Scientist: The target is a bacterial C_GCAxxG_C_C family protein: MNINVDLNKVRETAEKYYRYGEFFCSEAVVKTIRDEFKLDLPDEVIAMASGFPVGIGRAGCTCGAVTGGVMAIGMVFGRTKAKDEKVNKALMLSKELHDDFREKNKTLCCRILTKDMVLGTPEHKKQCIRFTGEVTEKVAEIIIREFNK

The starting minibinder is: GRIAREIRRLYRYRRRVARERGLSREQLRRLRDVKLEFAQRAMQLNLELEEEEVWRAFMEIAERFLRDIERVVQ

Co-folded model of the target and the binder:
């Protein structure tokens, strides 16, 4: 794992994956964090994120950028051993991500986030690009912070 | 721009179908899914570029939206 990463590059990389239609929001966050921090994880972590876009399988509510960010926190800080107390740190950091997004954007629900826009338009896409970049940057900030403690 | 105007026109049509065709609750749910699927496809395009290639790709997605609506109501 490498924590010598450029936050602007991390943000821009995730935004490009979404902007060019290569990956949806949750996938873009997971792939960018894995690649930029050089995590030794298989491509299947990206596939695990494929169900979250458009508010969990097109259900339309919970933002896929945030769920992708929670997955990325789990890739770094989660547990793989039964009853390992490491899960508590992953929960705490995921709550920080959640609260930061809600403070900035008022809600995690795509129906509410888009209530004053027409779905599928450039304006809608611009907002989702922004969310993807912001969440990826916040996750990267959290990782760097926690490893420099 | 013309993409946003066309999307609004397509959504007006969808609302009219939902209101006027006597659809079941399940059919109405599928129309919502069709709208979300359309929006997702449109957002895979680089909509910021006002290029003819992007417009052609968008119009193909719009045609699929209309076909999907007809499948719901059949």
């Amino acid at each position: 794992m490498n924590i010598n990463v450029d936050l602007n590059k991390v943000r821009e990389t995730a935004e490009k994956y979404y902007r060019y239609g290569e990956f949806f929001c949750s996938e873009a966050v997971v792939k960018t964090i894995r690649d930029e921090f050089k995590l030794d994880l298989p491509d299947e972590v990206i596939a695990m994120a494929s169900g979250f876009p458009v508010g969990i399988g097109r259900a339309g509510c919970t933002c896929g950028a945030v769920t992708g960010g929670v997955m990325a926190i789990g890739m770094v800080f989660g547990r793989t051993k039964a009853k390992d107390e490491k899960v508590n740190k992953a929960l705490m950091l995921s709550k920080e991500l959640h609260d930061d997004f809600r403070e900035k954007n008022k809600t995690l629900c795509c129906r509410i986030l888009t209530k004053d826009m027409v779905l599928g338009t450039p304006e809608h896409k611009k907002q989702c690009i922004r969310f993807t970049g912001e969440v990826t940057e916040k996750v990267a900030e959290i990782i760097i912070r926690e490893f420099n403690k | 721009g013309r993409i946003a105007r066309e999307i609004r026109r397509l959504y007006r049509y969808r609302r009219r179908v939902a209101r006027e065709r006597g659809l079941s609750r399940e059919q109405l749910r599928r129309l919502r899914d069709v709208k979300l699927e359309f929006a997702q496809r449109a957002m895979q395009l680089n909509l910021e570029l006002e290029e003819e290639e992007v417009w052609r790709a968008f119009m193909e997605i719009a045609e699929r939206f209309l076909r999907d609506i007809e499948r719901v109501v059949q």

Colleague: Every structure and every effect on binding here is computed by a model, not measured.

Scientist: What does I7→E do? In the binder's first helix, I7 rests against target V118, G120 and T121.

Colleague: The mutant is far less likely to bind, by the model, and has no reliable placement on the target. A charged side chain probably suits this largely nonpolar patch poorly. The starting design remains the parent sequence, the one each new mutant is built on and compared with.

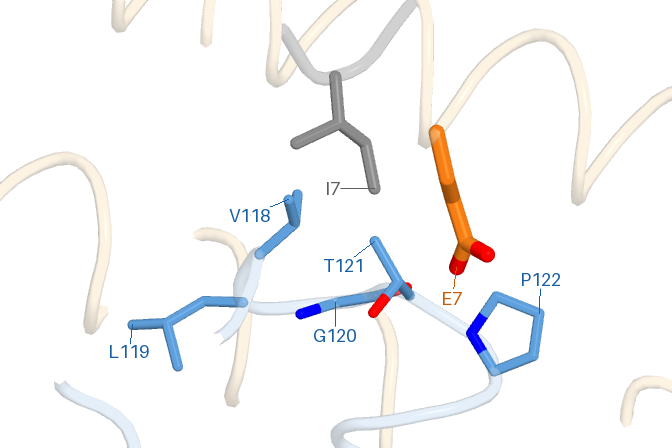
Binder I7→E beside target V118 through P122, with the old side chain gray, the new one orange and target residues blue. The close-ups each come from a single predicted structure, whose polar contacts are dashed; the discussion ignores those that don't recur across predictions.

Scientist: What about Y11→H with A42→V? Binder Y11 touches target V118 and L119 and hydrogen-bonds to the L119 backbone, while A42, in the second helix, meets target G120.

Colleague: The modelled interaction gets stronger, and both replacements enter the parent sequence. H11 keeps the V118 contact and the hydrogen bond, and V42 only grazes G120. Binder K35 and E48 gain contacts with target L119 and Y20, respectively, while binder I7 loses G120 and M43 loses target Y18 and C128. The binder may settle differently, but neither replacement can be credited alone.

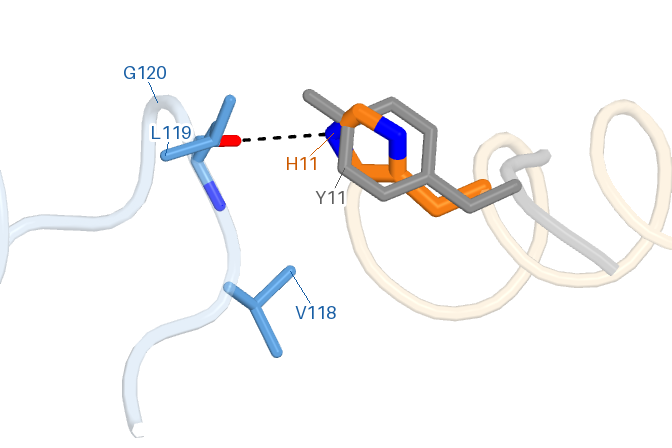
Binder Y11→H with target V118, L119 and G120.

Scientist: And H11→W with A39→S? H11 holds that backbone hydrogen bond, and A39, in the binder's second helix, sits against target L119.

Colleague: That pair is predicted to be very harmful, leaving no dependable bound arrangement. Tryptophan may be too bulky, or serine too polar beside a leucine.

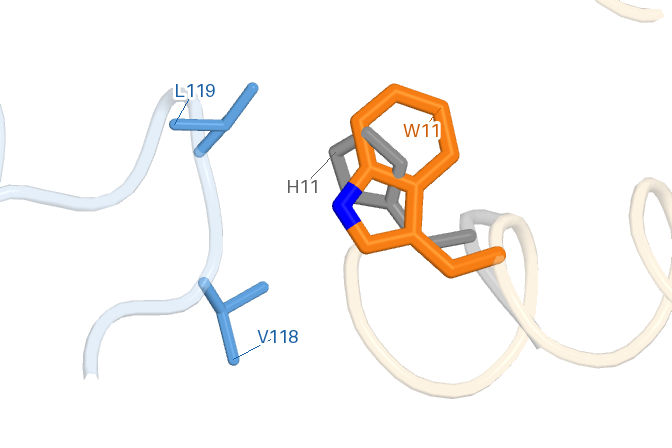
Binder H11→W with target V118 and L119.

Scientist: K35, in the binder's second helix, also lies against target L119. How does K35→I fare?

Colleague: By the model, this mutant is more likely to bind, so I35 is carried forward. It only brushes L119, and binder R8 loses its contact with target V118, so the contacts don't explain the gain. Removing a charge beside a hydrophobic side chain might help.

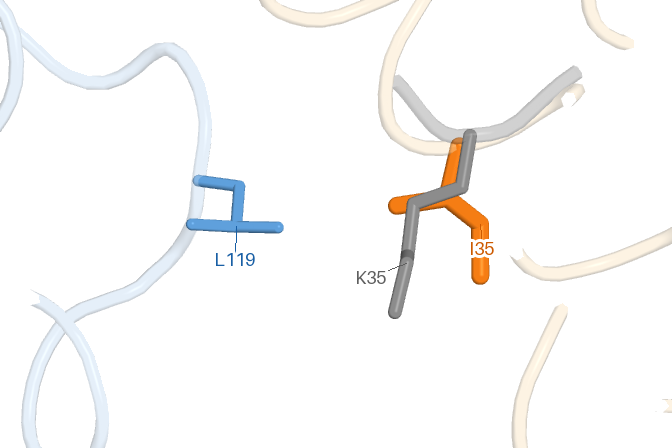
Binder K35→I with target L119.

Scientist: What happens with M43→Q and N46→L? M43, late in the binder's second helix, contacts target G120, H124 and K125, and its backbone hydrogen-bonds to K125. N46, in the following loop, just reaches target Y20.

Colleague: The modelled interaction gets much weaker, and the binder's position becomes uncertain. Losing methionine's flexible, nonpolar side chain is a plausible cause, though the loop replacement could contribute.

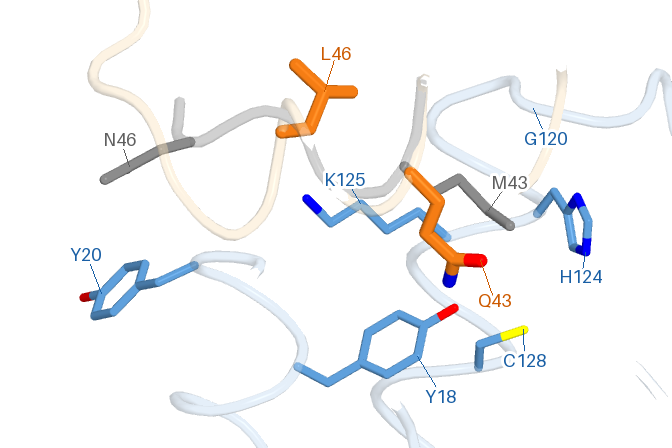
Binder M43→Q and N46→L, overlaid on the parent's pose, with target Y18, Y20, G120, H124, K125 and C128.

Scientist: What if M43→T alone changes that contact with target G120, H124 and K125?

Colleague: It is predicted to be harmful. T43 retains G120, K125 and the backbone hydrogen bond, but no longer touches H124. That suggests methionine's reach matters, and a short, branched side chain cannot fill the same space.

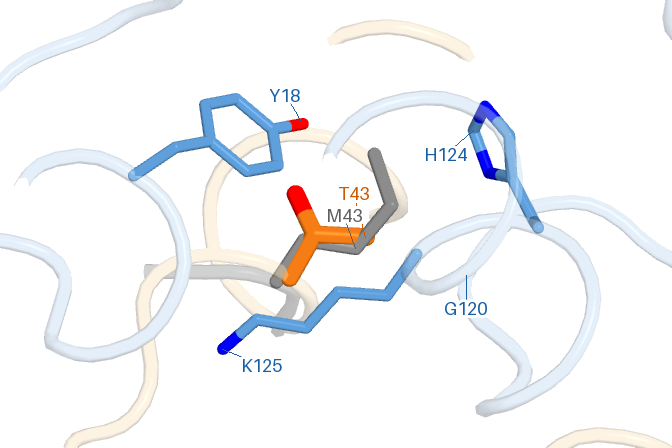
Binder M43→T with target Y18, G120, H124 and K125.

Scientist: Binder loop residue L45 hydrogen-bonds to target K125 through its own backbone. What does L45→K do?

Colleague: The model makes this mutant much less likely to bind. The hydrogen bond survives, binder M43 regains target Y18 and C128, and binder L47 meets target P122, while binder E48 loses target Y20. Those shifts don't clearly account for so large a drop. An added positive charge in the neighborhood of K125 may be unfavorable.

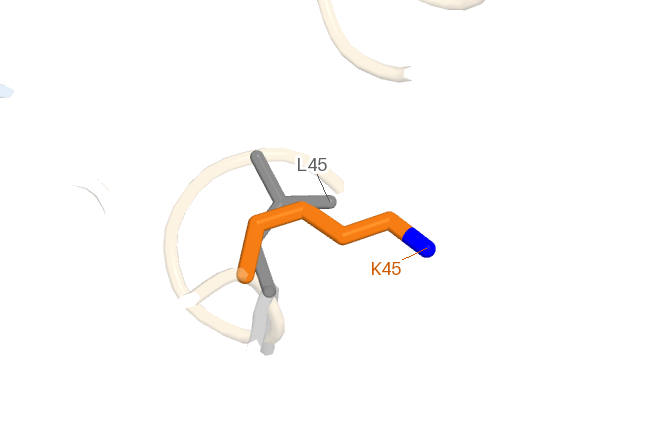
Binder L45→K, with no target residue near enough to be drawn.

Scientist: How about H11→R, where the binder's histidine touches target V118 and bonds to the L119 backbone?

Colleague: The modelled interaction weakens sharply, and no trustworthy complex emerges. Arginine can donate hydrogen bonds too, so that ability alone seems insufficient. Its length and charge probably fit worse than a compact ring.

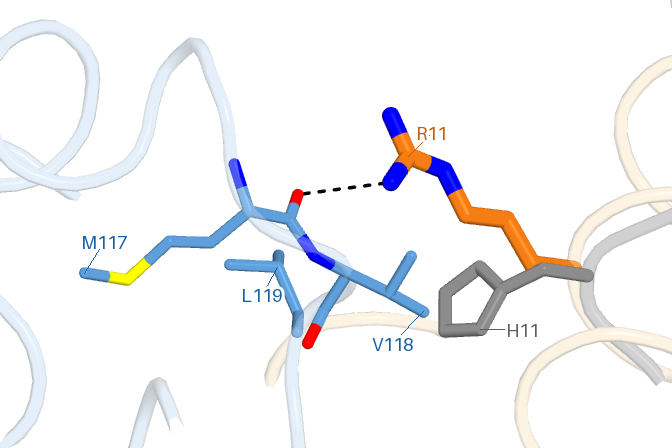
Binder H11→R with target M117, V118 and L119.

Scientist: And M43→D with N46→L, changing the binder's contacts with target G120, H124 and K125 and its light touch on Y20?

Colleague: Together they are predicted to be very harmful, and the model cannot place the binder with confidence. Aspartate is short and costly to shield from water, so it is probably a poor substitute for methionine. The share due to L46 is again unknown.

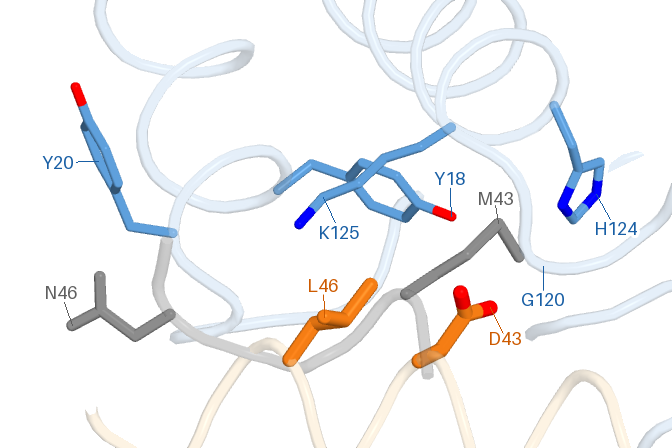
Binder M43→D and N46→L with target Y18, Y20, G120, H124 and K125.

Scientist: Suppose M43→Q comes with Q44→V instead. Next to the methionine's site, binder Q44 leans on target F24.

Colleague: This mutant is far less likely to bind, by the model. Yet Q43 hydrogen-bonds to target Y18 and H124 and keeps its backbone bond to K125, while V44 still touches F24. Binder I7 and L47 pick up target G120 and P122, and binder E48 loses target Y20. The new hydrogen bonds may not repay the cost of taking polar groups out of water, although valine could also strain the helix.

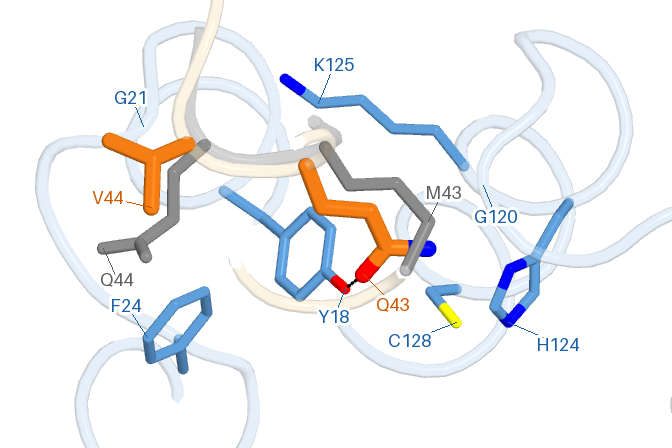
Binder M43→Q and Q44→V with target residues including Y18, F24, H124 and K125.

Scientist: What comes of A39→E, at the binder alanine facing target L119?

Colleague: The modelled interaction becomes much weaker, with no convincing docked position. The spot likely has little room and no partner for a charge, making glutamate a mismatch in both size and chemistry.

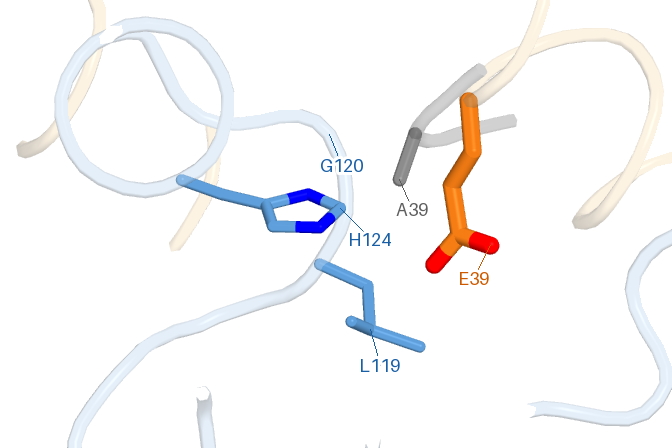
Binder A39→E with target L119, G120 and H124.

Scientist: Consider L36→M with E48→I. L36, in the binder's second helix, contacts target V54, and loop residue E48 lies against target Y20.

Colleague: The pair is predicted to be harmful. M36 only skims target V54, R58, G60 and L119, while I48 keeps the Y20 contact. Looser packing at 36 or the loss of a polar group at 48 could be responsible.

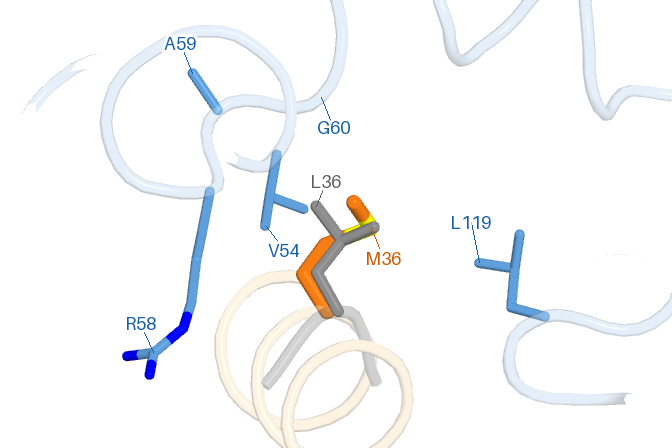
Binder L36→M with target V54, R58, A59, G60 and L119.

Scientist: What about H11→Y with L36→F? In the parent sequence, H11 engages target V118 and the L119 backbone, and L36 meets V54.

Colleague: Binding is less likely, by the model. Y11 keeps histidine's contacts and adds packing against L119, while F36 trades V54 for target G60 and L119. Two contacts present in the parent disappear: binder A4 against target P122, and binder R8's salt bridge to target E123. The larger rings may nudge the first helix out of position.

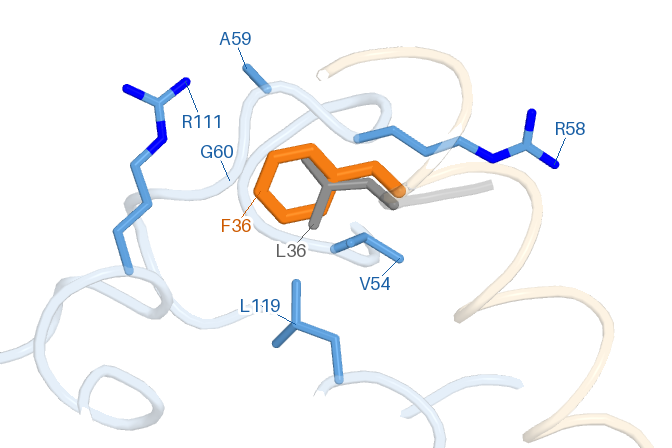
Binder L36→F with target V54, R58, A59, G60, R111 and L119.

Scientist: Binder N46 makes only glancing contact with target Y20. How does N46→Y turn out?

Colleague: It is predicted to be very harmful. Y46 lies against target R19 and Y20, but binder E48 loses its own Y20 contact. The ring may displace a more useful loop arrangement, despite touching more of the target itself.

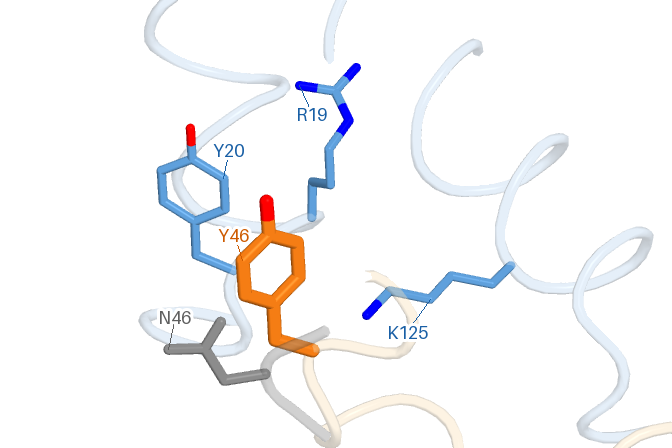
Binder N46→Y with target R19, Y20 and K125.

Scientist: And R8→T with V42→T? R8, in the binder's first helix, forms the salt bridge to target E123, and V42 grazes target G120.

Colleague: The modelled interaction gets weaker. T8 has no consistent target contact, while T42 touches G120 as lightly as before. Binder E48 leaves target Y20 for a salt bridge with R19, and binder L47 meets target P122. Losing the E123 charge pair is a likely cause, though it isn't isolated.

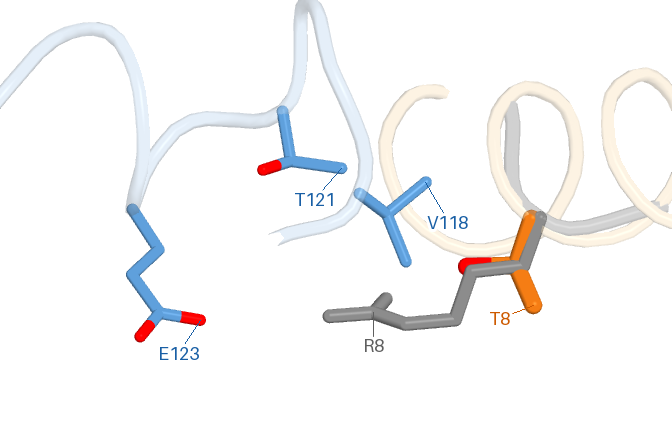
Binder R8→T with target V118, T121 and E123.

Scientist: What do I7→V and L36→V do? Binder I7 now rests on target T121, and L36 on target V54.

Colleague: They are predicted to be helpful, and the mutant becomes the parent sequence. V7 lightly touches target L119, G120 and T121, V36 keeps V54 and adds target R58, and binder R8 gains T121. Smaller nonpolar side chains may let the helices sit more snugly, but either replacement could carry the gain.

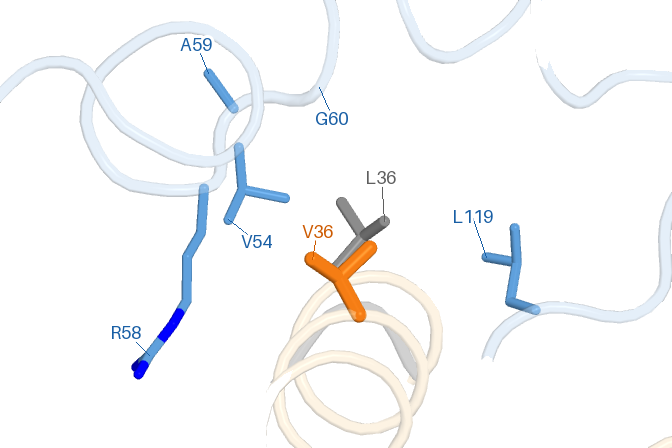
Binder L36→V with target V54, R58, A59, G60 and L119.

Scientist: How about I35→V with A39→G? Binder I35 brushes target L119, and A39 sits against it.

Colleague: The mutant is much less likely to bind, by the model, and lacks a well-defined binding position. Glycine removes the methyl group facing L119 and tends to loosen helices, which may explain this, although V35 could contribute.

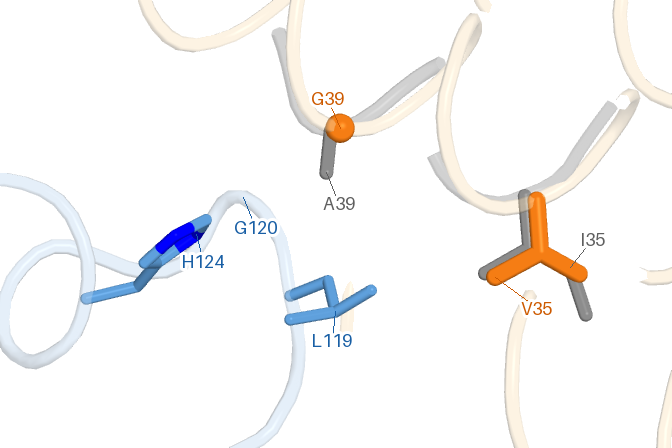
Binder A39→G and I35→V with target L119, G120 and H124.

Scientist: Which design is best overall?

Colleague: The one carrying I7→V, Y11→H, K35→I, L36→V and A42→V. By the model, it is far more likely to bind than the start, and its interface is confidently predicted. Its sequence is: GRIAREVRRLHRYRRRVARERGLSREQLRRLRDVIVEFAQRVMQLNLELEEEEVWRAFMEIAERFLRDIERVVQ

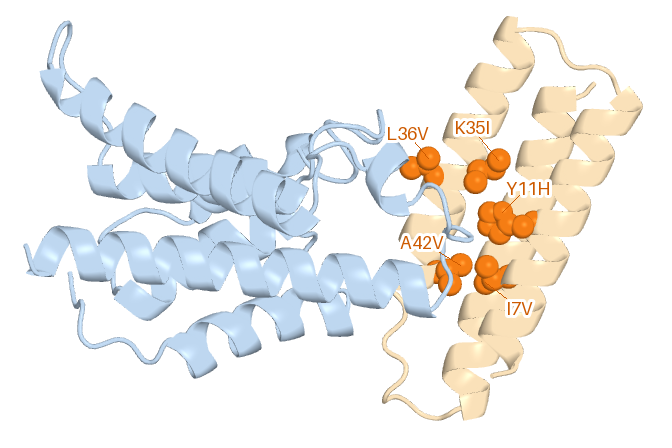
The whole final complex, with the target pale blue, the binder pale orange and side chains that differ from the start as orange spheres.

Scientist: So what does this target want from a binder?

Colleague: Along target V118 to T121, the predictions favor modestly sized, uncharged binder side chains: valine at 7, isoleucine at 35, alanine at 39, and histidine at 11 bonding to the L119 backbone. They favor a long, nonpolar methionine at 43 against target G120, H124 and K125, with the backbones of binder 43 and 45 bonding to K125.

Across target F24, V54 and R58, the favored design uses a small hydrophobic V36 alongside Q40 and Q44, with Q40 hydrogen-bonding to R58. Salt bridges join binder R8 to target E123 and binder E37 to target R58, while the binder's polar N46 and E48 meet target Y20.

The predictions disfavor glutamate at binder 7 or 39, arginine at 11, lysine at 45 and tyrosine at 46. Every mutant that replaces A39 or M43 also has a weaker modelled interaction, though several carry a second replacement. Overall, they favor keeping the close nonpolar fit over adding bulk or extra contacts.